# Designing a minibinder for ribosomal protein bL25

A valine juts from a glycine-rich loop beside a stretch of β-sheet, marking the site where a 93-residue helical minibinder meets its target, the L25 domain-containing bacterial large ribosomal subunit protein bL25. All structures and binding outcomes here are computed predictions, not measurements.

Target: MAGEIVLTARERPCSERGKRRVRRLRRQGFIPAVLYGRGIVGSLPIKVALKEVQHLATQHSLSIGTPVRLRIHRETGEVTEFEAVIQEIQHDPLALTWLHFDFFVPTQQREISEAVLATAVSSAG

Starting binder: QEFDDEFDEEYFREQIRAFAREISSYSSRNARKLRRLFRRFARGLRNREDIEENYRELEELAREIDEDDEDAYEVYLIIRRFLRSVYFVFRAR

Computed backbone of the complex, before any changes:
């Protein structure tokens, strides 16, 4: 249980989709993200606060495969939690900032290991 | 825990439908290929060989994505996310 990373996220409404909306979202101090995998139909668009990610990055290594407990504030007001891993990170090559996160909810411990390795190899290749 | 002691056709169909919605606004060549594969995937959910073939074809589309095509990266990511969401169905023992 040592070093558990908890990250607060908010569900993104349809009005925050698209390149122009995403650019505004980043100006407002958020990083767009998606959550998918076990218990999720399709992908769930979310956002996380840049300041919170920056703070966590000073205390943890935030890389592909890092386990994160996502505390998601839904549009309904409900808070749901998912035990996810960072599946992908998009960086701005010029500004060296986080552009987007993919969070994946694995089903089994075995699936976590295989999925991380398979995705990393395929994505790099 | 066994997730495929009975193949969950409805889960697969829901995932295909949801991800097809995500690409519905794209008009690129990669997006058109993906939509066609999703439709074929949905038609073949009662045949394990068709499921495996369609999964493999989606992996190939992602690998051969036309990087000069508009929305190439977005379509690539949608394919990868879908494949990750349904991967456990193929690897359960």
């Amino acid at each position: 249980m040592a070093g558990e990373i908890v990250l607060t996220a908010r569900e993104r409404p349809c009005s925050e989709r698209g390149k122009r909306r995403v650019r505004r979202l980043r100006r407002q101090g958020f990083i767009p993200a998606v959550l998918y995998g076990r218990g999720i139909v399709g992908s769930l668009p979310i956002k996380v606060a840049l300041k919170e990610v920056q703070h966590l990055a000073t205390q943890h290594s935030l890389s592909i495969g890092t386990p994160v407990r996502l505390r998601i504030h839904r549009e309904t007001g409900e808070v749901t939690e998912f035990e996810a891993v960072i599946q992908e990170i998009q960086h701005d090559p010029l500004a060296l900032t986080w552009l987007h996160f993919d969070f994946f909810v694995p089903t089994q411990q075995r699936e976590i290991s295989e999925a991380v390795l398979a995705t990393a190899v395929s994505s790099a290749g | 825990q066994e997730f495929d002691d009975e193949f969950d056709e409805e889960y697969f169909r829901e995932q295909i439908r949801a991800f097809a919605r995500e690409i519905s606004s794209y008009s690129s060549r990669n997006a058109r290929k993906l939509r066609r594969l999703f439709r074929r995937f949905a038609r073949g959910l009662r045949n394990r060989e068709d499921i495996e073939e369609n999964y493999r074809e989606l992996e190939e589309l992602a690998r051969e994505i036309d990087e000069d095509d508009e929305d190439a990266y977005e379509v690539y990511l949608i394919i990868r996310r879908f494949l990750r969401s349904v991967y456990f169905v193929f690897r359960a023992r």

The binder's helix 1 lies along the target's I40–S43 loop, while helix 4 crosses strands bearing the target's Y36, D102 and F104. Replacements are always in the binder, and each variant is compared with the incumbent, the best design so far.

## R13→L and Q15→N

In helix 1, R13 has no lasting target contact, while Q15 hydrogen-bonds to the backbone of the target's I40 and G42 and rests against V41. Is predicted binding preserved in this variant?

Result: Preserved and improved, so both replacements enter the incumbent. L13 makes no lasting contact either, and N15 keeps only the G42 bond. The pose shifts, and the binder's Y11 now bonds to the target's G37 and I40 backbone and packs against I40. The shorter amide may allow this fit, but neither replacement is tested alone.

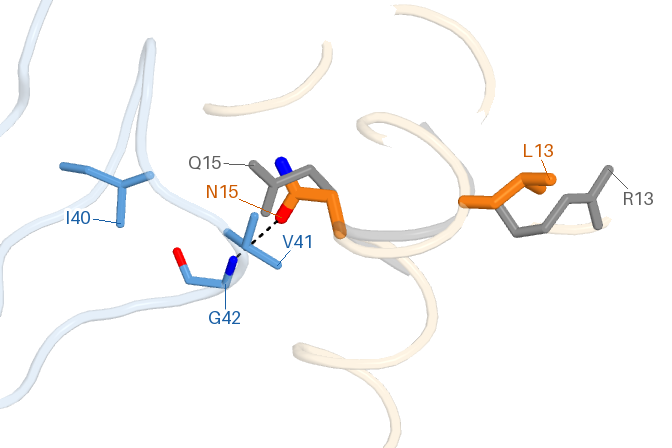
Q15→N and R13→L with target I40, V41 and G42; in close-ups, old side chains are gray, new ones orange and target residues blue. These views use one predicted model apiece and draw its polar contacts as dashes; a bond that most other predictions lack is treated as absent in the text.

## N15→V and S85→I

N15 bonds to the target's G42 backbone, and S85 in helix 4 grazes target Y36, G37 and F104. Keep or toss, binding-wise?

Result: Toss; predicted binding worsens sharply. No reliable pose emerges. Valine's side chain cannot hydrogen-bond and isoleucine may crowd the sheet, so either could be responsible.

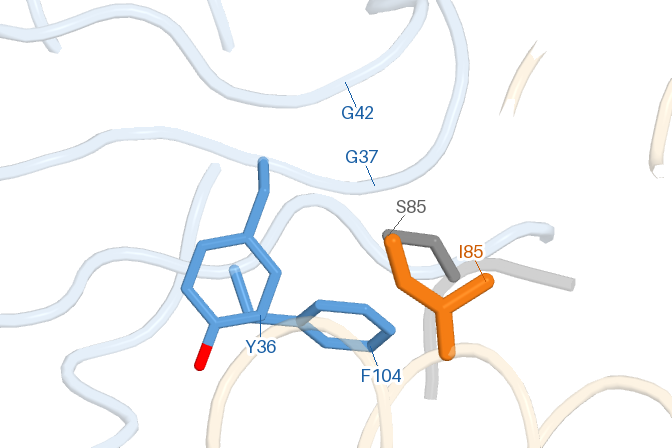
S85→I with target Y36, G37, G42 and F104.

## A18→I and R80→D

A18 in helix 1 rests on the target's V41, and R80 in helix 4 forms a salt bridge with target E88. Which way does predicted affinity move?

Result: Steeply downward, with no trustworthy placement of the binder. Aspartate may repel E88, or isoleucine may overfill the space beside V41.

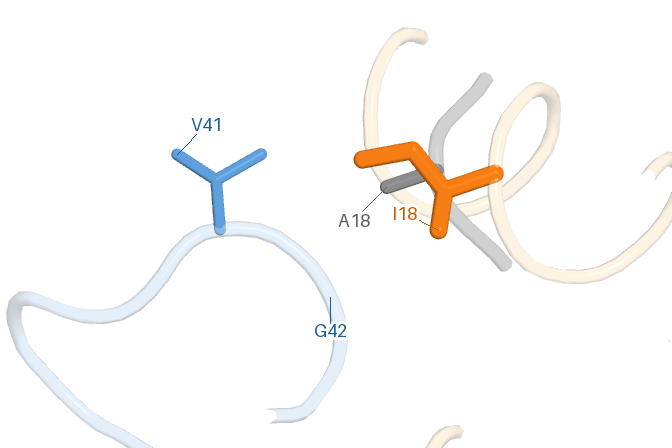
A18→I with target V41 and G42, the variant overlaid on the earlier pose.

## E14→L

E14 in helix 1 only brushes the target's V41. Would you expect leucine to help the binder engage?

Result: Yes, it is predicted to help, and L14 joins the incumbent. It packs against V41, although the binder's F88 stops packing against target T107. A nonpolar side chain probably covers the valine better than a carboxylate does.

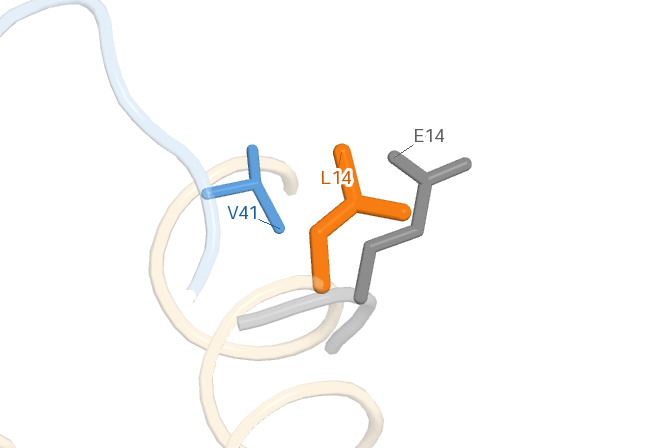
E14→L with target V41.

## E22→R and F88→N

E22 in helix 1 hydrogen-bonds to the backbone and side chain of the target's S43. F88 in helix 4 lies against target F104, E111 and E114. Is the effect on predicted affinity positive, negative or null?

Result: Strongly negative, and the pose becomes uncertain. A hydrogen-bond acceptor and an aromatic ring disappear together, so their costs cannot be separated.

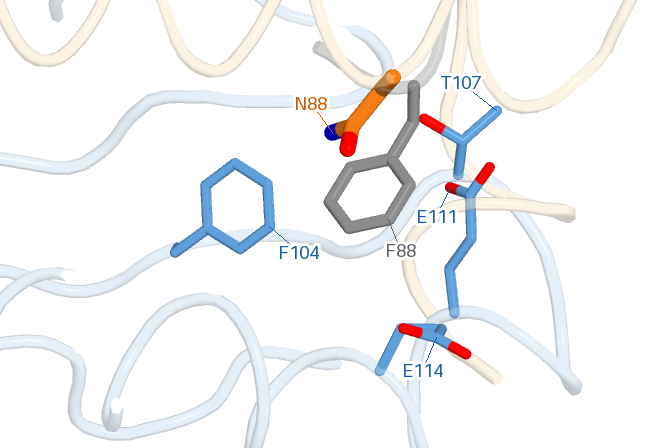
F88→N with target F104, T107, E111 and E114, the variant overlaid on the earlier pose.

## F88→A

This replacement removes only the ring that meets the target's F104, E111 and E114. Is predicted binding preserved?

Result: No, it is reduced. A88 merely skims target T107. A methyl group apparently cannot fill the space between F104 and the neighbouring target helix.

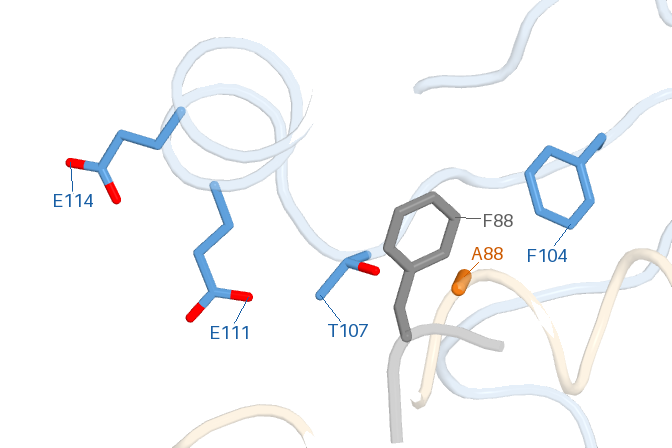
F88→A with target F104, T107, E111 and E114.

## R84→Y

R84 in helix 4 hydrogen-bonds to the target's Y36 and S122, forms a salt bridge with E88, and packs against Y36, Q87, E88 and F104. Keep tyrosine or toss it?

Result: Toss; modelled binding worsens. Y84 bonds to target Q87 and packs against Q87 and F104, but loses the other partners. The pose shifts, breaking links that include the salt bridge from binder E70 to target K19. Arginine's combination of reach and charge seems to suit this spot.

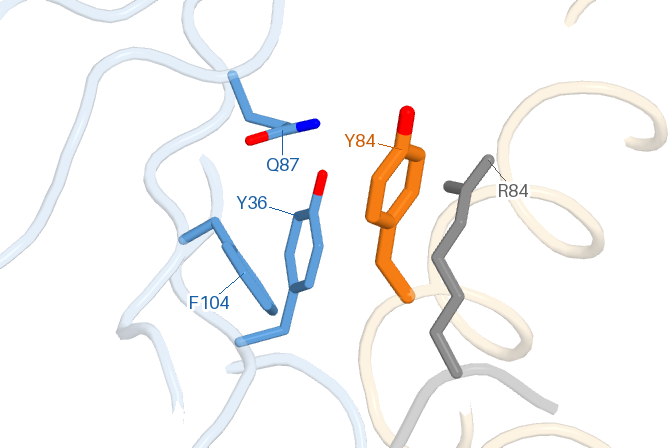
R84→Y with target Y36, Q87 and F104, the old binder overlaid on the new pose.

## E22→Y

Here the glutamate that holds the target's S43 is replaced on its own. In which direction does computed affinity go?

Result: Far downward, leaving no dependable pose. A carboxylate can accept hydrogen bonds from both serine's hydroxyl and its backbone, an arrangement that bulky tyrosine probably cannot reproduce.

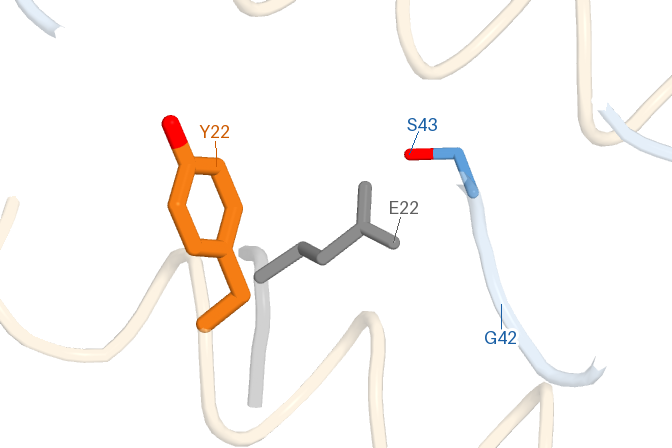
E22→Y with target G42 and S43, the variant overlaid on the earlier pose.

## R81→P and F88→Y

R81 in helix 4 lies across the target's V34 and Y36 and forms a salt bridge with D102. F88 meets target F104, E111 and E114. Should this pair help engagement?

Result: No, it is predicted to hinder it severely, and no convincing complex forms. Proline removes the charge and probably distorts the helix, while tyrosine's own effect remains unknown.

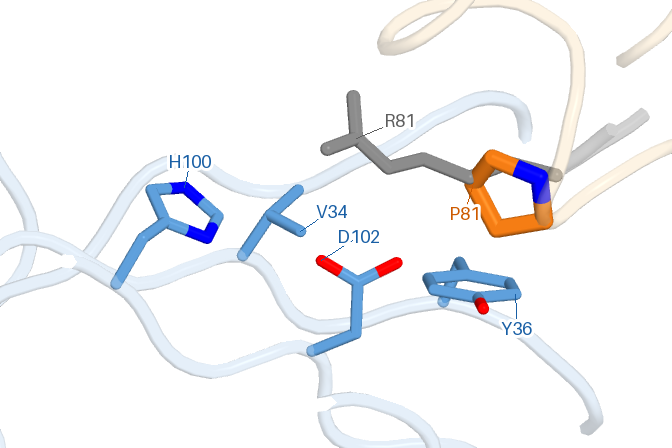
R81→P with target V34, Y36, H100 and D102, the variant overlaid on the earlier pose.

## L14→A and N15→D

L14 covers the target's V41, and N15 bonds to the G42 backbone. Is the predicted effect on affinity positive, negative or null?

Result: Heavily negative, with the binder's position unresolved. Alanine offers less nonpolar surface, and aspartate lacks the amide's hydrogen-bond donor. Either loss could loosen the hold on the loop.

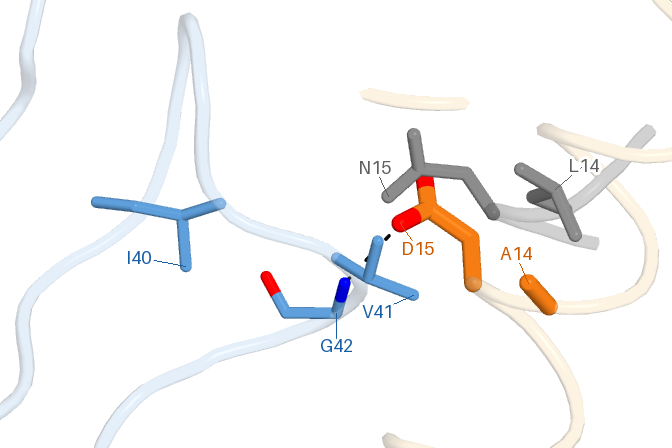
N15→D and L14→A with target I40, V41 and G42.

## E70→P and F88→A

E70 in helix 4 pairs with the target's K19, and F88 packs against target F104, E111 and E114. Does modelled binding survive intact?

Result: No, it is greatly reduced. P70 just grazes target K19, and A88 skims T107 and E111. In the shifted pose, binder R84 trades its bonds to target Y36 and E88 for one to Q87. The drop exceeds that of F88→A alone, suggesting that proline adds a cost through lost charge or helix strain.

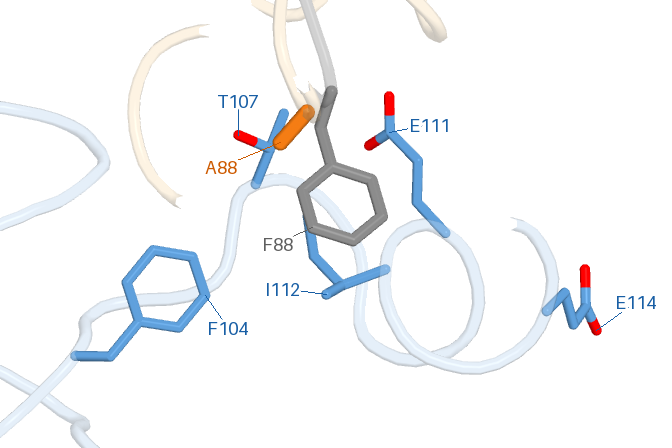
F88→A with target F104, T107, E111, I112 and E114.

## R48→K and Y73→P

R48 in helix 3 lightly touches the target's E111, as Y73 in helix 4 does target Q90. Keep or toss?

Result: Toss; predicted binding is much weaker. Neither new residue holds a contact, the pose moves, and binder E70 and R84 lose their salt bridges. Proline disrupting helix 4 is a likelier cause than the conservative lysine, though neither is isolated.

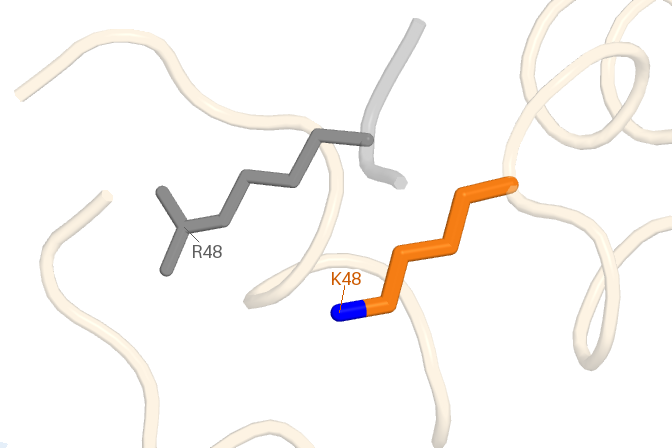
R48→K, with the old binder overlaid on the new pose and no target residue near enough to draw.

## F19→Y

F19 in helix 1 rests against the target's G42. Where does predicted affinity move when the ring gains a hydroxyl?

Result: Sharply downward. Y19 bonds to the target's G42 backbone and packs against G42 and S43. However, the pose shifts, and binder E22, E70 and R84 lose links to the target's S43 backbone, K19 and Y36, respectively. Accommodating the hydroxyl seems to cost more than its bond returns.

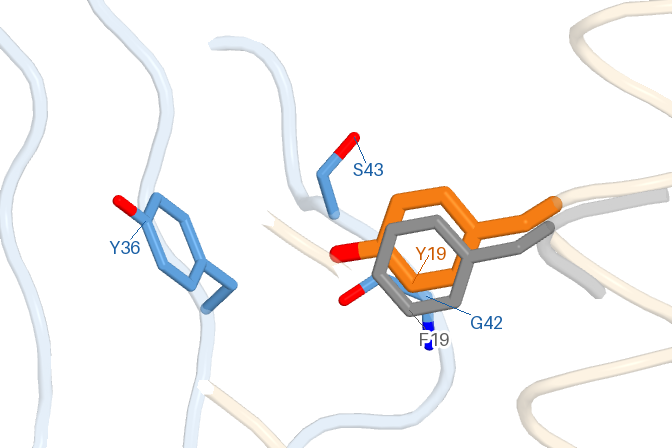
F19→Y with target Y36, G42 and S43.

## Y11→E and R81→V

Y11 in helix 1 bonds to the target's G37 and I40 backbone. R81 packs against target V34 and Y36 and pairs with D102. Would you expect these replacements to aid engagement?

Result: No, the prediction is much poorer. E11 bonds to the target's G39 backbone instead, and V81 keeps the packing without the salt bridge. As the pose shifts, binder E22 releases target S43 and binder E70 releases K19. Either lost anchor could explain the move.

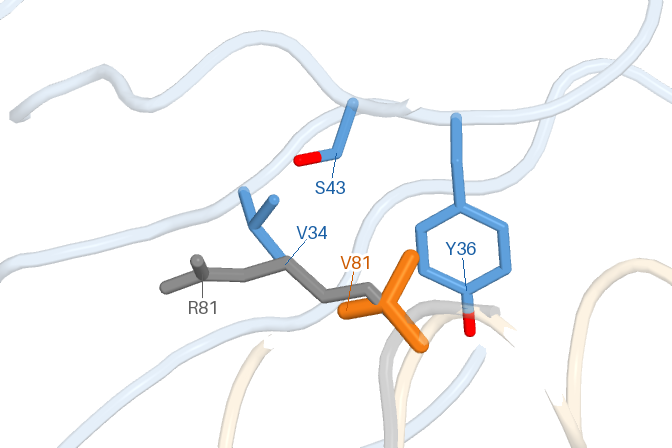
R81→V with target V34, Y36 and S43, the old binder overlaid on the new pose.

## A92→W

A92, in the binder's terminal loop, has only glancing contact with the target's R110. Is tryptophan's effect on computed affinity positive, negative or null?

Result: Negative. W92 finds no steady partner, and binder E70 and R84 lose their salt bridges in a shifted pose. The contacts do not explain why this peripheral change moves the binder.

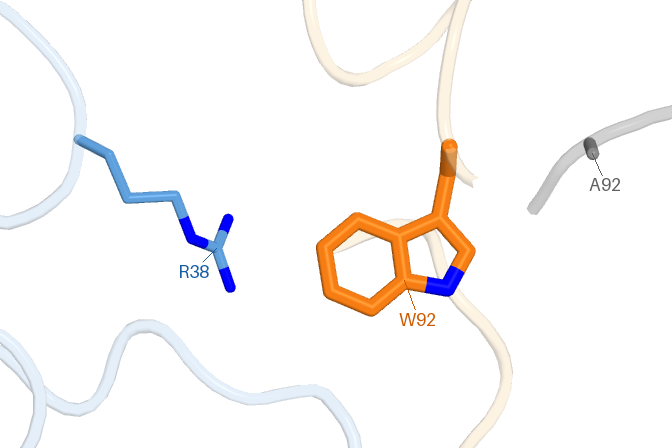
A92→W with target R38, the old binder overlaid on the new pose.

## R80→T

R80 forms a salt bridge with the target's E88. Is predicted binding preserved with threonine?

Result: No, it weakens. T80 has no lasting contact, the pose shifts, and binder R84 also loses its bridge to E88. A long, positive side chain probably steadies this region, consistent with the earlier variant containing R80→D.

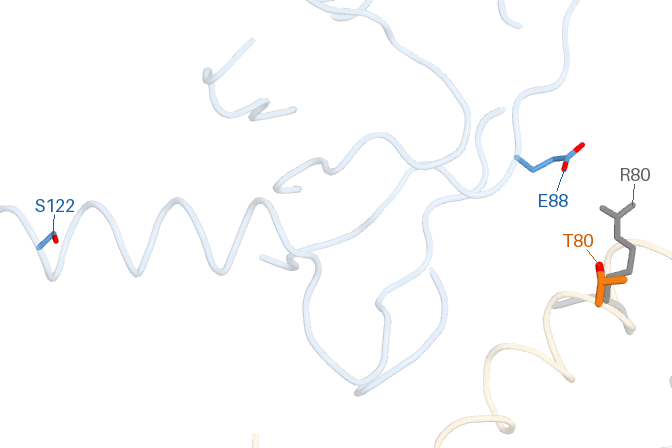
R80→T with target E88 and S122.

## A18→L and E22→Y

A18 sits against the target's V41, and E22 bonds to target S43. For binding, keep or toss?

Result: Toss; predicted binding falls steeply and no credible pose remains. E22→Y does this by itself, so leucine's contribution cannot be judged.

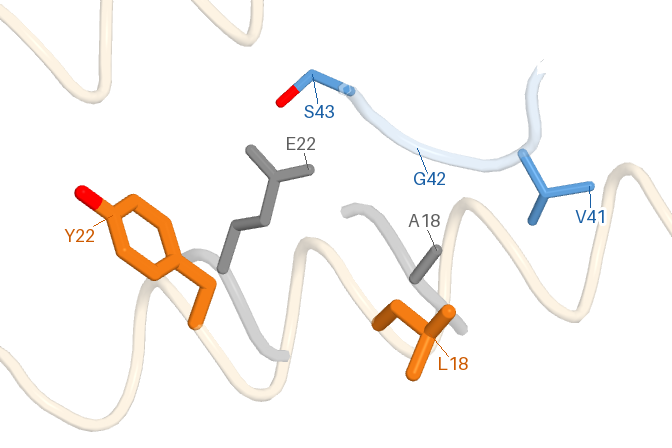
A18→L and E22→Y with target V41, G42 and S43, the variant overlaid on the earlier pose.

## The final design

The best design carries R13→L, E14→L and Q15→N. It is predicted to bind far better than the start, with a confidently modelled interface.

Final binder: QEFDDEFDEEYFLLNIRAFAREISSYSSRNARKLRRLFRRFARGLRNREDIEENYRELEELAREIDEDDEDAYEVYLIIRRFLRSVYFVFRAR

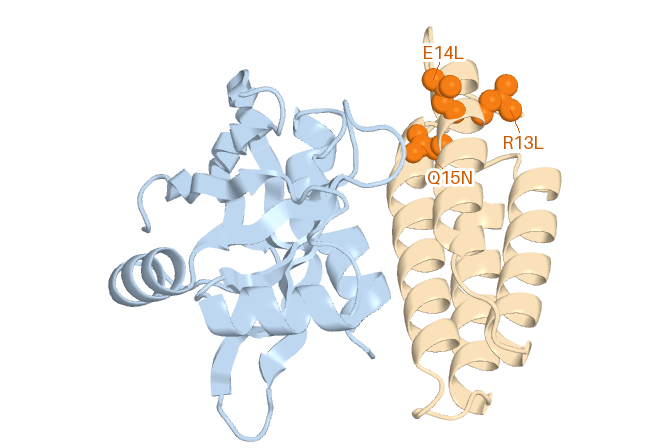
The final complex, with the target pale blue, the binder pale orange and side chains that differ from the start as orange spheres.

## What this target wants

Along the target's loop, the predictions favor nonpolar cover for V41 and hydrogen bonds to the exposed backbone. Binder L14 and A18 supply the cover, Y11 and N15 bond to the backbone, F19 rests on target G42, and E22 holds target S43. The evidence for keeping Y11, N15 and a small residue at 18 comes only from paired replacements.

Across the sheet, they favor long, positive side chains: binder R80 and R84 for target E88, and binder R81 for target D102, with R81 and R84 also packing against target Y36. Binder F88 supplies a large nonpolar group against target F104, and binder E70 complements target K19.

The predictions argue against tyrosine at binder positions 19, 22 or 84, shortening the side chains at 80 or 88, and tryptophan at 92. Prolines in helix 4 also look unfavorable, though each comes with another replacement. A new contact is best judged by how well the rest of the interface survives it.